Scientist: The target is an SDR family NAD(P)-dependent oxidoreductase from Mycobacteriales.

Target sequence: MTSTVLYENSSDIRDLEGKVVVVTGATGGLGAAMARSFAAAGARLVLTGRNADAGDTLVRSLSEEGAQAWFCPGDLREVATTENIRSLVVEHLEGRIDVVVLNAGVISFGPLTDMTTEQYDDMMNVNVRAPWMCIRELHSLIADGGSVLVTSSVSAFTYFPGEGVYCMTKAAVSQMVRALAVELGGRGIRVNAICPGVIDEAGMSHDAFADTDDPEAESRNAAAISPLRRNGQPHDVSRAAVYLASDASAFITGSSLVIDGGVSIPRLIPT

Starting minibinder: MTKEEKKKKKKRLFLRYLLMMFMLQQKASEGDKEAYEKLYKKFKKFLKKFKKFLKKYSDDDDDNGRVEIN

Predicted structure:
């Protein structure tokens, strides 16, 4: 009999017991996975997202599991959304934030020379301006010894055709992480990026190849490109997020943690 | 198609895009020009379909043809 006790004990370790965690972009797959992992680790959650119905569903699900969570609907491009987060924290959470997770992100495709100013501005406003503004407005509520996580991407370091502006935004926010790490370090506040590669929600990669002759083989062969021979799952990212949010990573700041199964490593010899 | 169904489909197609780009990178490193060109032809057909899907739904509020990715 294999021991499931170690796995279950690992899922029940409460490294964030009583901590207040703000998660932006919480209604997407990665955001929701992080919210669930933080809750399982003992955190109280303030969640934001544009989809109010998905947010309410997520909060109810977390409450059914015994967690305390609030949802602040809104567009992070608007400072009012961050002001509402601030008001909620002051009113209900003793004016204290321990962890901020800046996770929202969007991409529009095209060669740099074909990108419209509207597409450029939209990606900059969501991926760069919003996380900067969110920290500007919330930093005074972040407790000494707190943690800030920013969802970047392997695209911060690796060019993919058609992702030029997106790559610019992820490089920009990765540098913002380093700047904030230096500026907030005197308060013991750590600031780190997580850089996912290919993350697959259950069934999504298979469905993406549904119009091919053999979707299961196509998706399996594509996933096998990575050294770990599979795509990541949301929990591969959310477990790393718990680590970087917790005191277990107390000497890590200004870092970018790549979570991609090795897929972005240049390989001159096929594997 | 509902807003949520459109968002999910955009994410699926984005996932396929990423996977095909890594497959092309691998084929390029292998030096098999014929295999690379065959895969690239499939990629171009997919990309045309993906771009058409994004354009068809670009008139939604705040959509602007973008993919929400996290």
């Amino acid at each position: 009999m294999t021991s499931t006790v170690l796995y279950e004990n690992s899922s029940d370790i409460r490294d964030l017991e009583g901590k207040v965690v703000v998660v932006t972009g919480a209604t997407g797959g990665l955001g929701a996975a992080m919210a669930r992992s933080f809750a399982a680790a003992g955190a109280r959650l303030v969640l934001t997202g544009r989809n109010a119905d998905a947010g309410d569903t997520l909060v109810r699900s977390l409450s059914e599991e015994g967690a305390q969570a609030w949802f602040c609907p809104g567009d992070l491009r608007e400072v009012a959304t961050t002001e509402n987060i601030r008001s909620l924290v002051v009113e209900h959470l003793e004016g204290r934030i321990d962890v901020v997770v800046l996770n929202a992100g969007v991409i529009s495709f095209g060669p740099l020379t074909d990108m419209t100013t509207e597409q450029y501005d939209d990606m900059m406003n969501v991926n760069v301006r919003a996380p900067w503004m969110c920290i500007r407005e919330l930093h005074s509520l972040i407790a000494d010894g707190g943690s800030v996580l920013v969802t970047s991407s392997v695209s911060a370091f690796t060019y993919f055709p058609g992702e030029g502006v997106y790559c610019m935004t992820k490089a920009a926010v990765s540098q913002m992480v380093r700047a904030l790490a230096v500026e907030l370090g005197g308060r013991g506040i750590r600031v780190n990026a997580i850089c996912p590669g290919v993350i697959d929600e259950a069934g999504m990669s298979h469905d993406a190849f549904a119009d091919t002759d053999d979707p299961e083989a196509e998706s399996r062969n594509a996933a096998a490109i990575s050294p770990l021979r599979r795509n990541g799952q949301p929990h591969d990212v959310s477990r790393a997020a718990v680590y970087l949010a917790s005191d277990a990573s107390a000497f890590i700041t200004g870092s970018s943690l790549v979570i991609d199964g090795g897929v972005s490593i240049p390989r001159l010899i096929p594997t | 198609m509902t807003k949520e169904e459109k968002k999910k489909k955009k994410k699926r197609l984005f996932l396929r895009y990423l996977l095909m780009m890594f497959m092309l990178q691998q084929k390029a490193s292998e030096g098999d020009k014929e295999a690379y060109e065959k895969l690239y032809k499939k990629f171009k057909k997919f990309l045309k379909k993906f771009k058409k899907f994004l354009k068809k739904y670009s008139d939604d509020d705040d959509d602007n043809g973008r993919v929400e990715i996290n």

All structures and binding outcomes here are computed predictions, not measurements.

Suppose the first trial introduces L19M and N64F into the binder. What happens to binding?

Colleague: Predicted binding increases, so both edits carry forward. In helix 1, Met19 keeps leucine's contacts with the target's Val198, Phe209 and Ala222 and also reaches Ser205, Ala223 and Asn231. In the binder's loop, Phe64 rests against the target's Glu118 and Asp122, which asparagine only grazed. Either side chain could help by burying more surface.

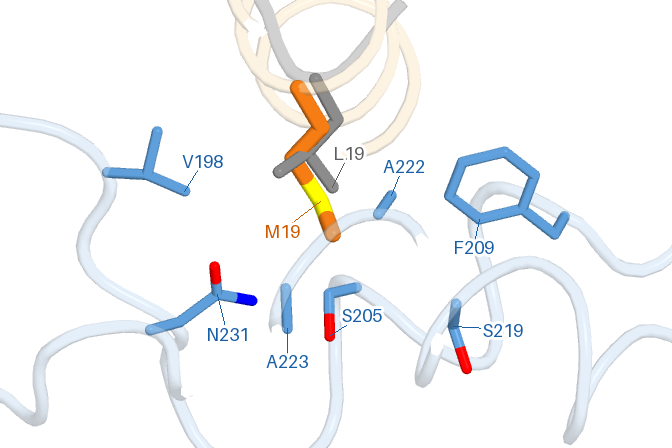
L19M near the target's Val198, Phe209 and Ala222, with the old side chain gray, the new one orange and target residues blue. Only one of the repeated predictions is pictured each time, with dashes for its possible hydrogen bonds; some don't hold up in repeat predictions, and the text doesn't count them.

Scientist: Would Q26N with E68K help or hurt?

Colleague: Hurt, by prediction, so neither stays. The shorter Asn26 still touches the target's Ile225 but loses glutamine's hydrogen bonds to Arg267. In the loop, Lys68 gives up glutamate's salt bridge with the target's Arg50. Either loss could be responsible.

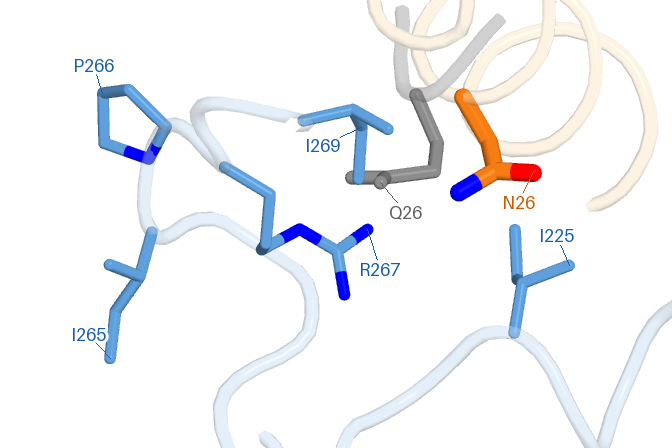
Q26N near the target's Ile225 and Arg267.

Scientist: Compare an E30R and L47F variant with the best design so far. Which binds more tightly?

Colleague: Neither; their predicted binding is about equal, and the edits are dropped. Arg30, in helix 1, keeps glutamate's contact with the target's Pro270 and adds Ile269. Position 47, in helix 2, has no consistent target contact here with either side chain.

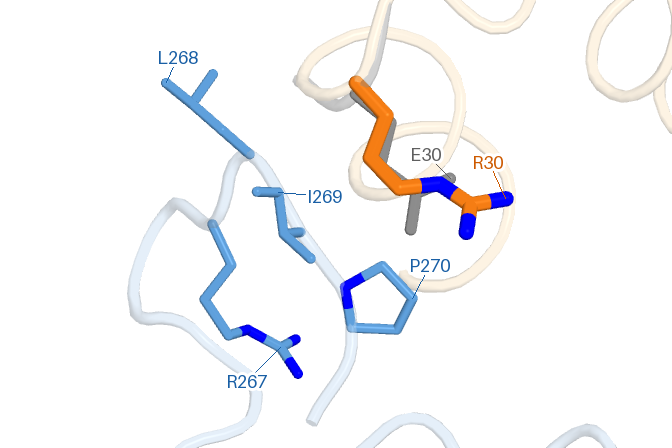
E30R near the target's Ile269 and Pro270.

Scientist: What happens if we introduce M21K with E30R?

Colleague: Predicted binding increases, and both are kept. In helix 1, Met21 lay against the target's Phe160 and Pro161. Lys21 still offers Phe160 a hydrocarbon stem, while its charged tip pairs with Glu163. The binder's Tyr17 also gains a hydrogen bond to that glutamate. Arg30 only skims the target, so lysine seems the likelier contributor, though it isn't tested alone.

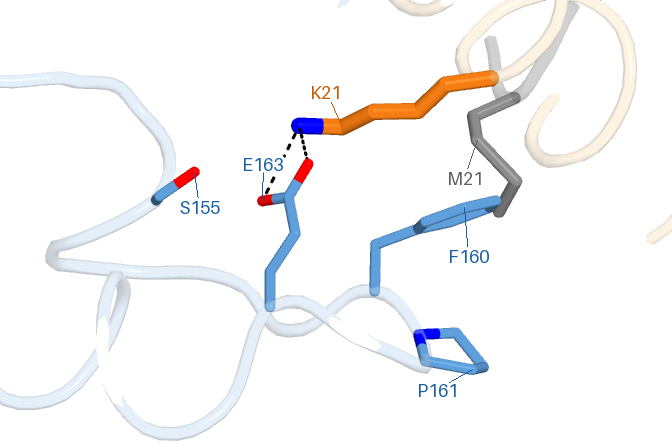
M21K near the target's Phe160, Pro161 and Glu163.

Scientist: Would K11R with F50K help or hurt?

Colleague: Hurt badly, in the prediction, so both are discarded. Arg11 keeps the positive charge in helix 1 but loses lysine's salt bridge with the target's Glu201 and most of its contact with Met204. In helix 2, Lys50 still meets the target's Phe109, but a charged chain is probably a poor substitute for a ring there.

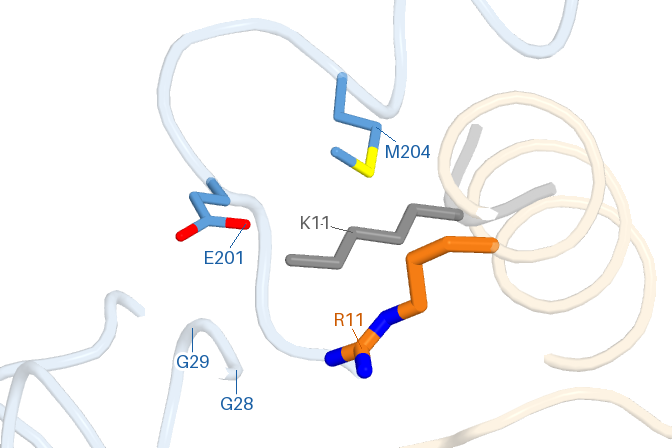
K11R near the target's Glu201 and Met204.

Scientist: Which binds more tightly, an R16Y and V67I variant or the best design so far?

Colleague: The best design so far is predicted to, and it stays. In helix 1, Tyr16 lies against the target's Ala208 and Phe209 as arginine did, but loses the link to Asp211. Ile67 reproduces valine's loop contacts with the target's Ile107 and Phe109, so I suspect the lost polar interaction.

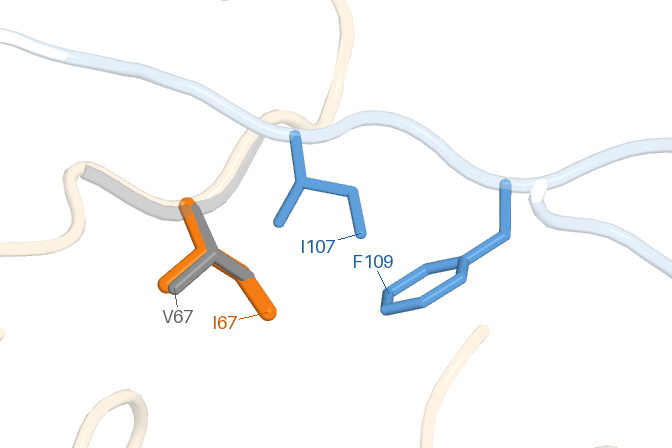
V67I near the target's Ile107 and Phe109.

Scientist: Suppose we introduce L15V and F50K. What happens?

Colleague: Predicted binding drops sharply, and neither is kept. Leu15, in helix 1, fits against the target's Asp200, Met204 and Ser205, whereas the shorter valine hardly reaches the surface. Lys50 now only brushes the target's Phe109. Both F50K variants fare much worse, which casts suspicion on that edit without isolating it.

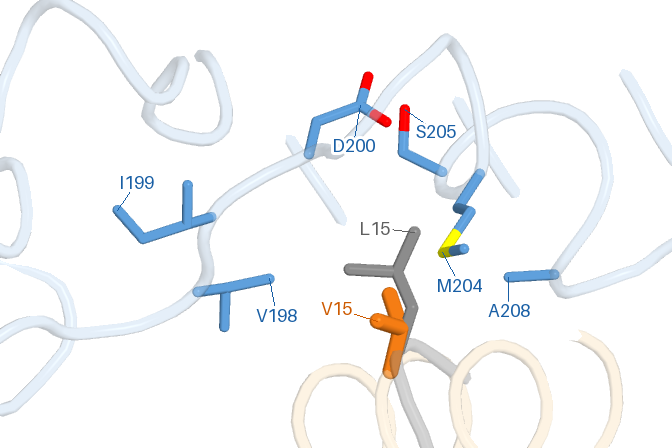
L15V near the target's Asp200, Met204 and Ser205.

Scientist: Would L18M with K21T help or hurt?

Colleague: Hurt, the prediction says, so we keep neither. In helix 1, Met18 settles against the target's Val198, which leucine scarcely met. But Thr21 touches Pro161 instead of the target's Phe160 and Glu163. The salt bridge goes, as does the hydrogen bond from the binder's Tyr17. That again suggests a long, positive side chain suits position 21.

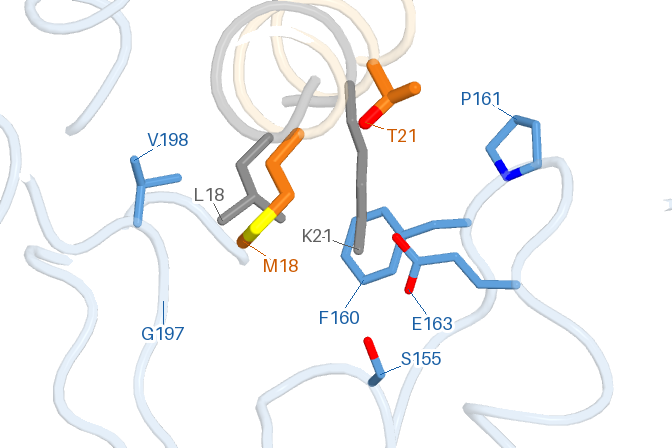
K21T and L18M near the target's Phe160, Pro161, Glu163 and Val198.

Scientist: How does an R16Q and L54V variant compare with the best design so far?

Colleague: They look equivalent in predicted binding, so nothing changes. Gln16 keeps arginine's packing and replaces its salt bridge to the target's Asp211 with a hydrogen bond. Considering the tyrosine result, reaching Asp211 may matter more than carrying a charge. In helix 2, Val54 loses leucine's contact with the target's Phe109 at no evident net cost.

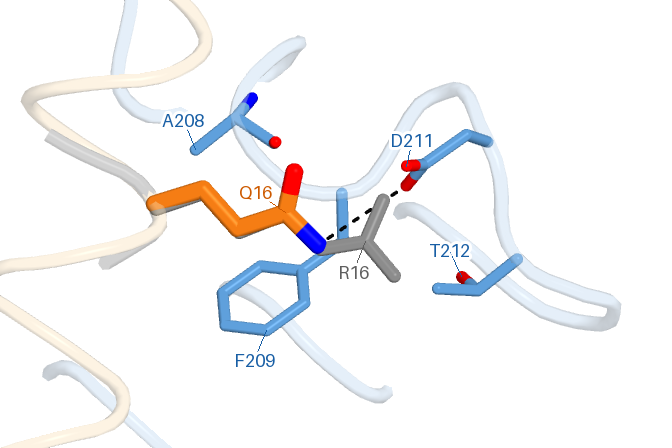
R16Q near the target's Ala208, Phe209 and Asp211.

Scientist: What happens to binding with M23Q and R30F?

Colleague: Predicted binding stays put, and neither is adopted. In helix 1, Gln23 covers the target's Ala222 and Ile225 just as methionine does. Phe30 rests on the target's Ile269 and Pro270, where arginine made only glancing contact with the area. Both positions appear tolerant of quite different chemistry.

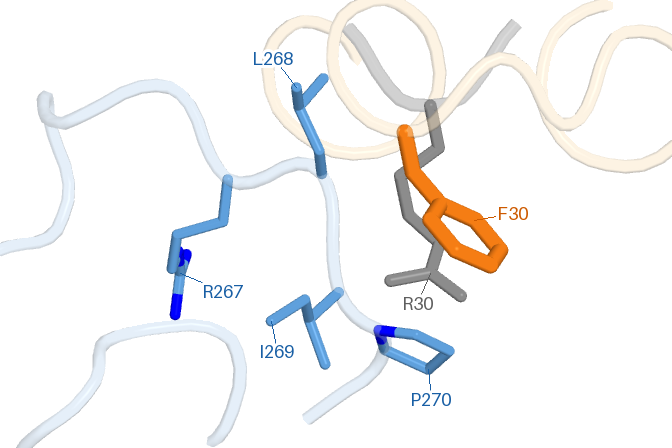
R30F near the target's Ile269 and Pro270.

Scientist: Would D63N with R66N help or hurt?

Colleague: They are predicted to hurt, and are left out. Loop position 63 goes from slight contact to none that lasts. Arg66 sits awkwardly near the target's Arg50 and Arg77, yet it leans on Val106 and forms a salt bridge with Asp122. Asn66 removes the like charge but offers only hydrogen bonds to the target's Ser108 and Asp122, perhaps a poor trade.

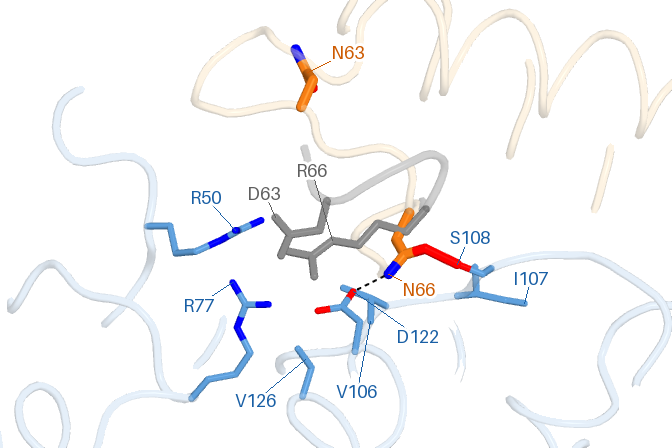
R66N and D63N near the target's Arg50, Arg77, Val106, Ser108 and Asp122.

Scientist: Between an L15A and N70L variant and the best design so far, which binds more tightly?

Colleague: The best design so far, by a wide predicted margin, so it stands. Like valine, Ala15 seems too short to replace leucine against the target's Met204 and Ser205. The binder's terminal Asn70 hydrogen-bonds to the backbone of the target's Leu30, Gly31 and Asn103. Leu70 loses all of that and just grazes Leu30.

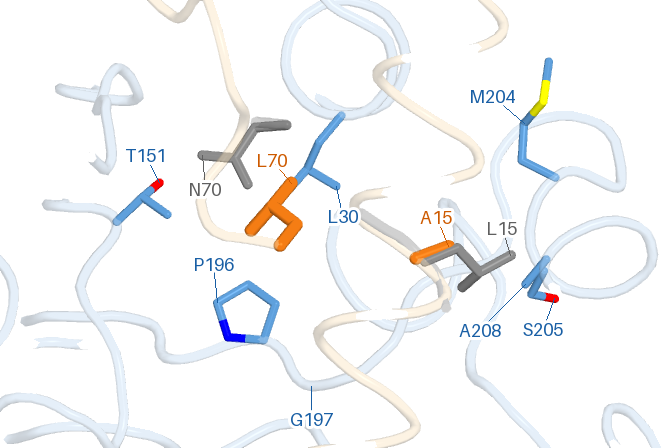
N70L and L15A near the target's Leu30, Met204 and Ser205, with the old binder laid onto the new pose.

Scientist: Suppose we introduce F14V and N70E. What happens?

Colleague: Predicted binding falls steeply, and both are rejected. In helix 1, Phe14 lies against the target's Ile107 and Phe109, which valine fails to reach. Glu70 trades asparagine's backbone bonds for contact with the target's Thr151, a hydrogen bond to Tyr166 and a salt bridge with Lys170. New polar contacts don't rescue the pair, though either edit could cause the fall.

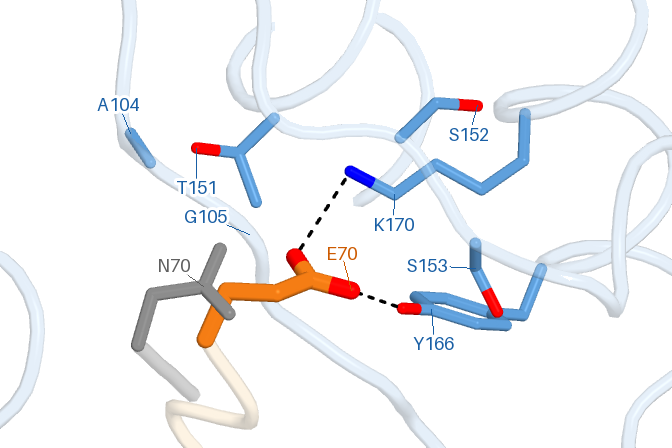
N70E near the target's Thr151, Tyr166 and Lys170.

Scientist: Would L47F with D62V help or hurt?

Colleague: Help, according to the prediction, and both carry forward. In this design Leu47 touches the target's Phe109, and Phe47 does too. In the loop, Val62 loses aspartate's salt bridge with the target's Arg50, but the binder's Asp61 takes over that pairing. The contacts don't clearly explain the gain, and L47F brought none earlier alongside E30R.

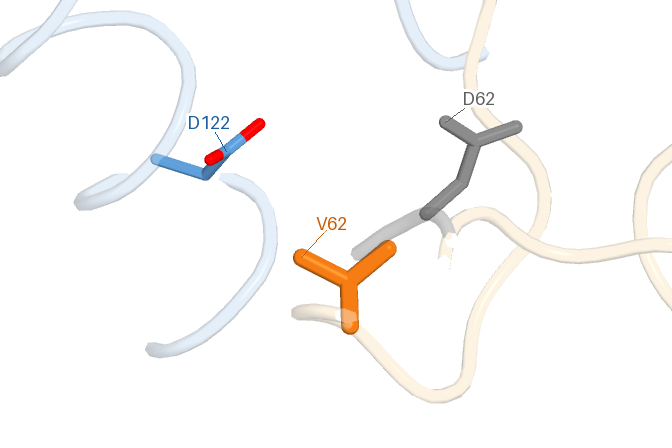
D62V near the target's Asp122, with the old binder laid onto the new pose.

Scientist: How does a K44E and E68D variant compare with the best design so far?

Colleague: Their predicted binding is much the same, so the edits aren't kept. Position 44, in helix 2, makes no lasting target contact with either charge. Asp68 preserves the salt bridge with the target's Arg50 that lysine lost, suggesting that charge matters more than length there.

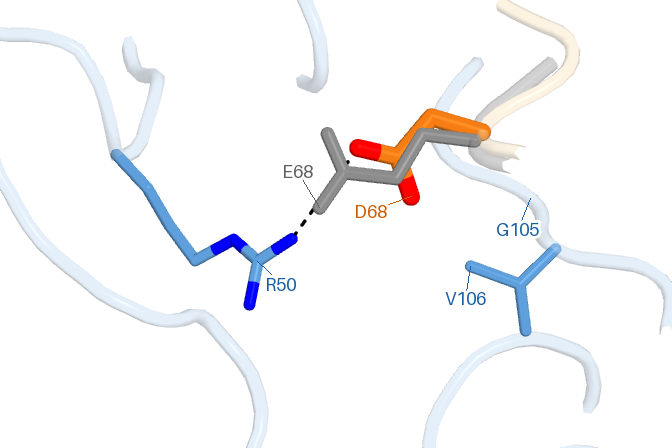
E68D near the target's Arg50.

Scientist: What happens if we introduce Q26D and G65E?

Colleague: Predicted binding holds about level, and neither is retained. Asp26 loses glutamine's packing on the target's Ile225 but forms a salt bridge with Arg267. Unlike asparagine, it stays linked to that arginine, which may offset its shortness. In the loop, Glu65 makes a backbone hydrogen bond to the target's Ser108, which glycine hardly touched.

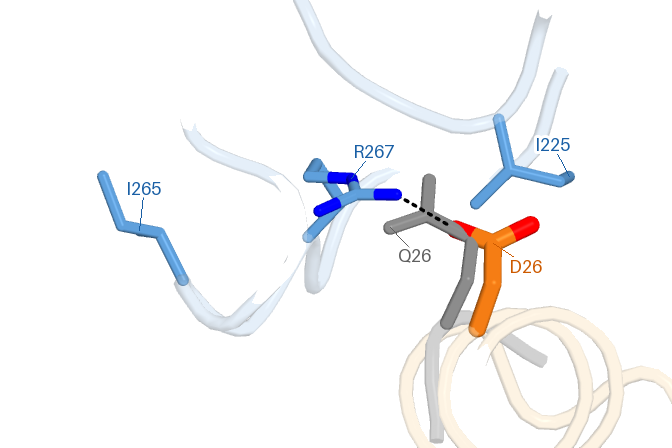
Q26D near the target's Ile225 and Arg267.

Scientist: Which design is best overall?

Colleague: The one carrying L19M, M21K, E30R, L47F, D62V and N64F. It is predicted to bind far better than the start, with a confidently modelled interface.

Final sequence: MTKEEKKKKKKRLFLRYLMMKFMLQQKASRGDKEAYEKLYKKFKKFFKKFKKFLKKYSDDDVDFGRVEIN

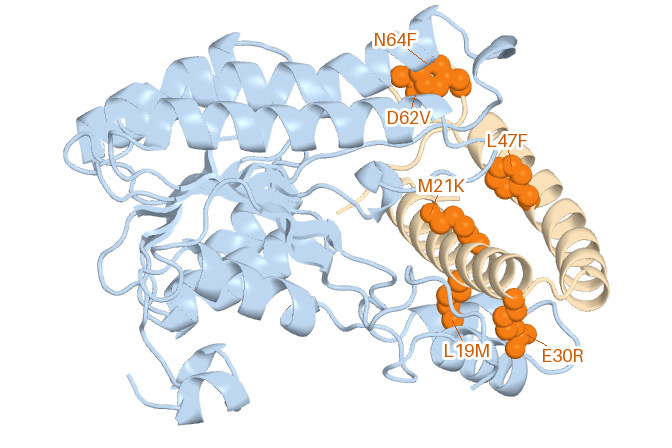
The final complex, with the target pale blue, the binder pale orange and side chains that differ from the start as orange spheres.

Scientist: What does this target want from a binder?

Colleague: With the edits always paired, individual preferences are inferences. The predictions favor substantial hydrophobic side chains along helix 1: Phe14 against the target's Ile107 and Phe109, Leu15 against Met204 and Ser205, and Met19 against Phe209 and Ala222. From helix 2, the binder's Phe47 and Phe50 also cover the target's Phe109.

Around that packing, they favor polar side chains that reach their partners: Lys11 for the target's Glu201, arginine or glutamine at 16 for Asp211, Lys21 for Glu163, and glutamine or aspartate at 26 for Arg267.

In the loop, they favor Phe64 and Arg66 by the target's Asp122, an acid at 68 for Arg50, and Asn70 bonded to the target's backbone. The backbones of binder residues 67 and 69 also pair with the target's Ile107 and Gly105.

Binder positions 23, 30 and 44 look permissive. The predictions argue against shrinking 14 or 15, putting lysine at 50 or 68, replacing Asn70 with leucine or glutamate, and assuming that arginine can stand in for Lys11.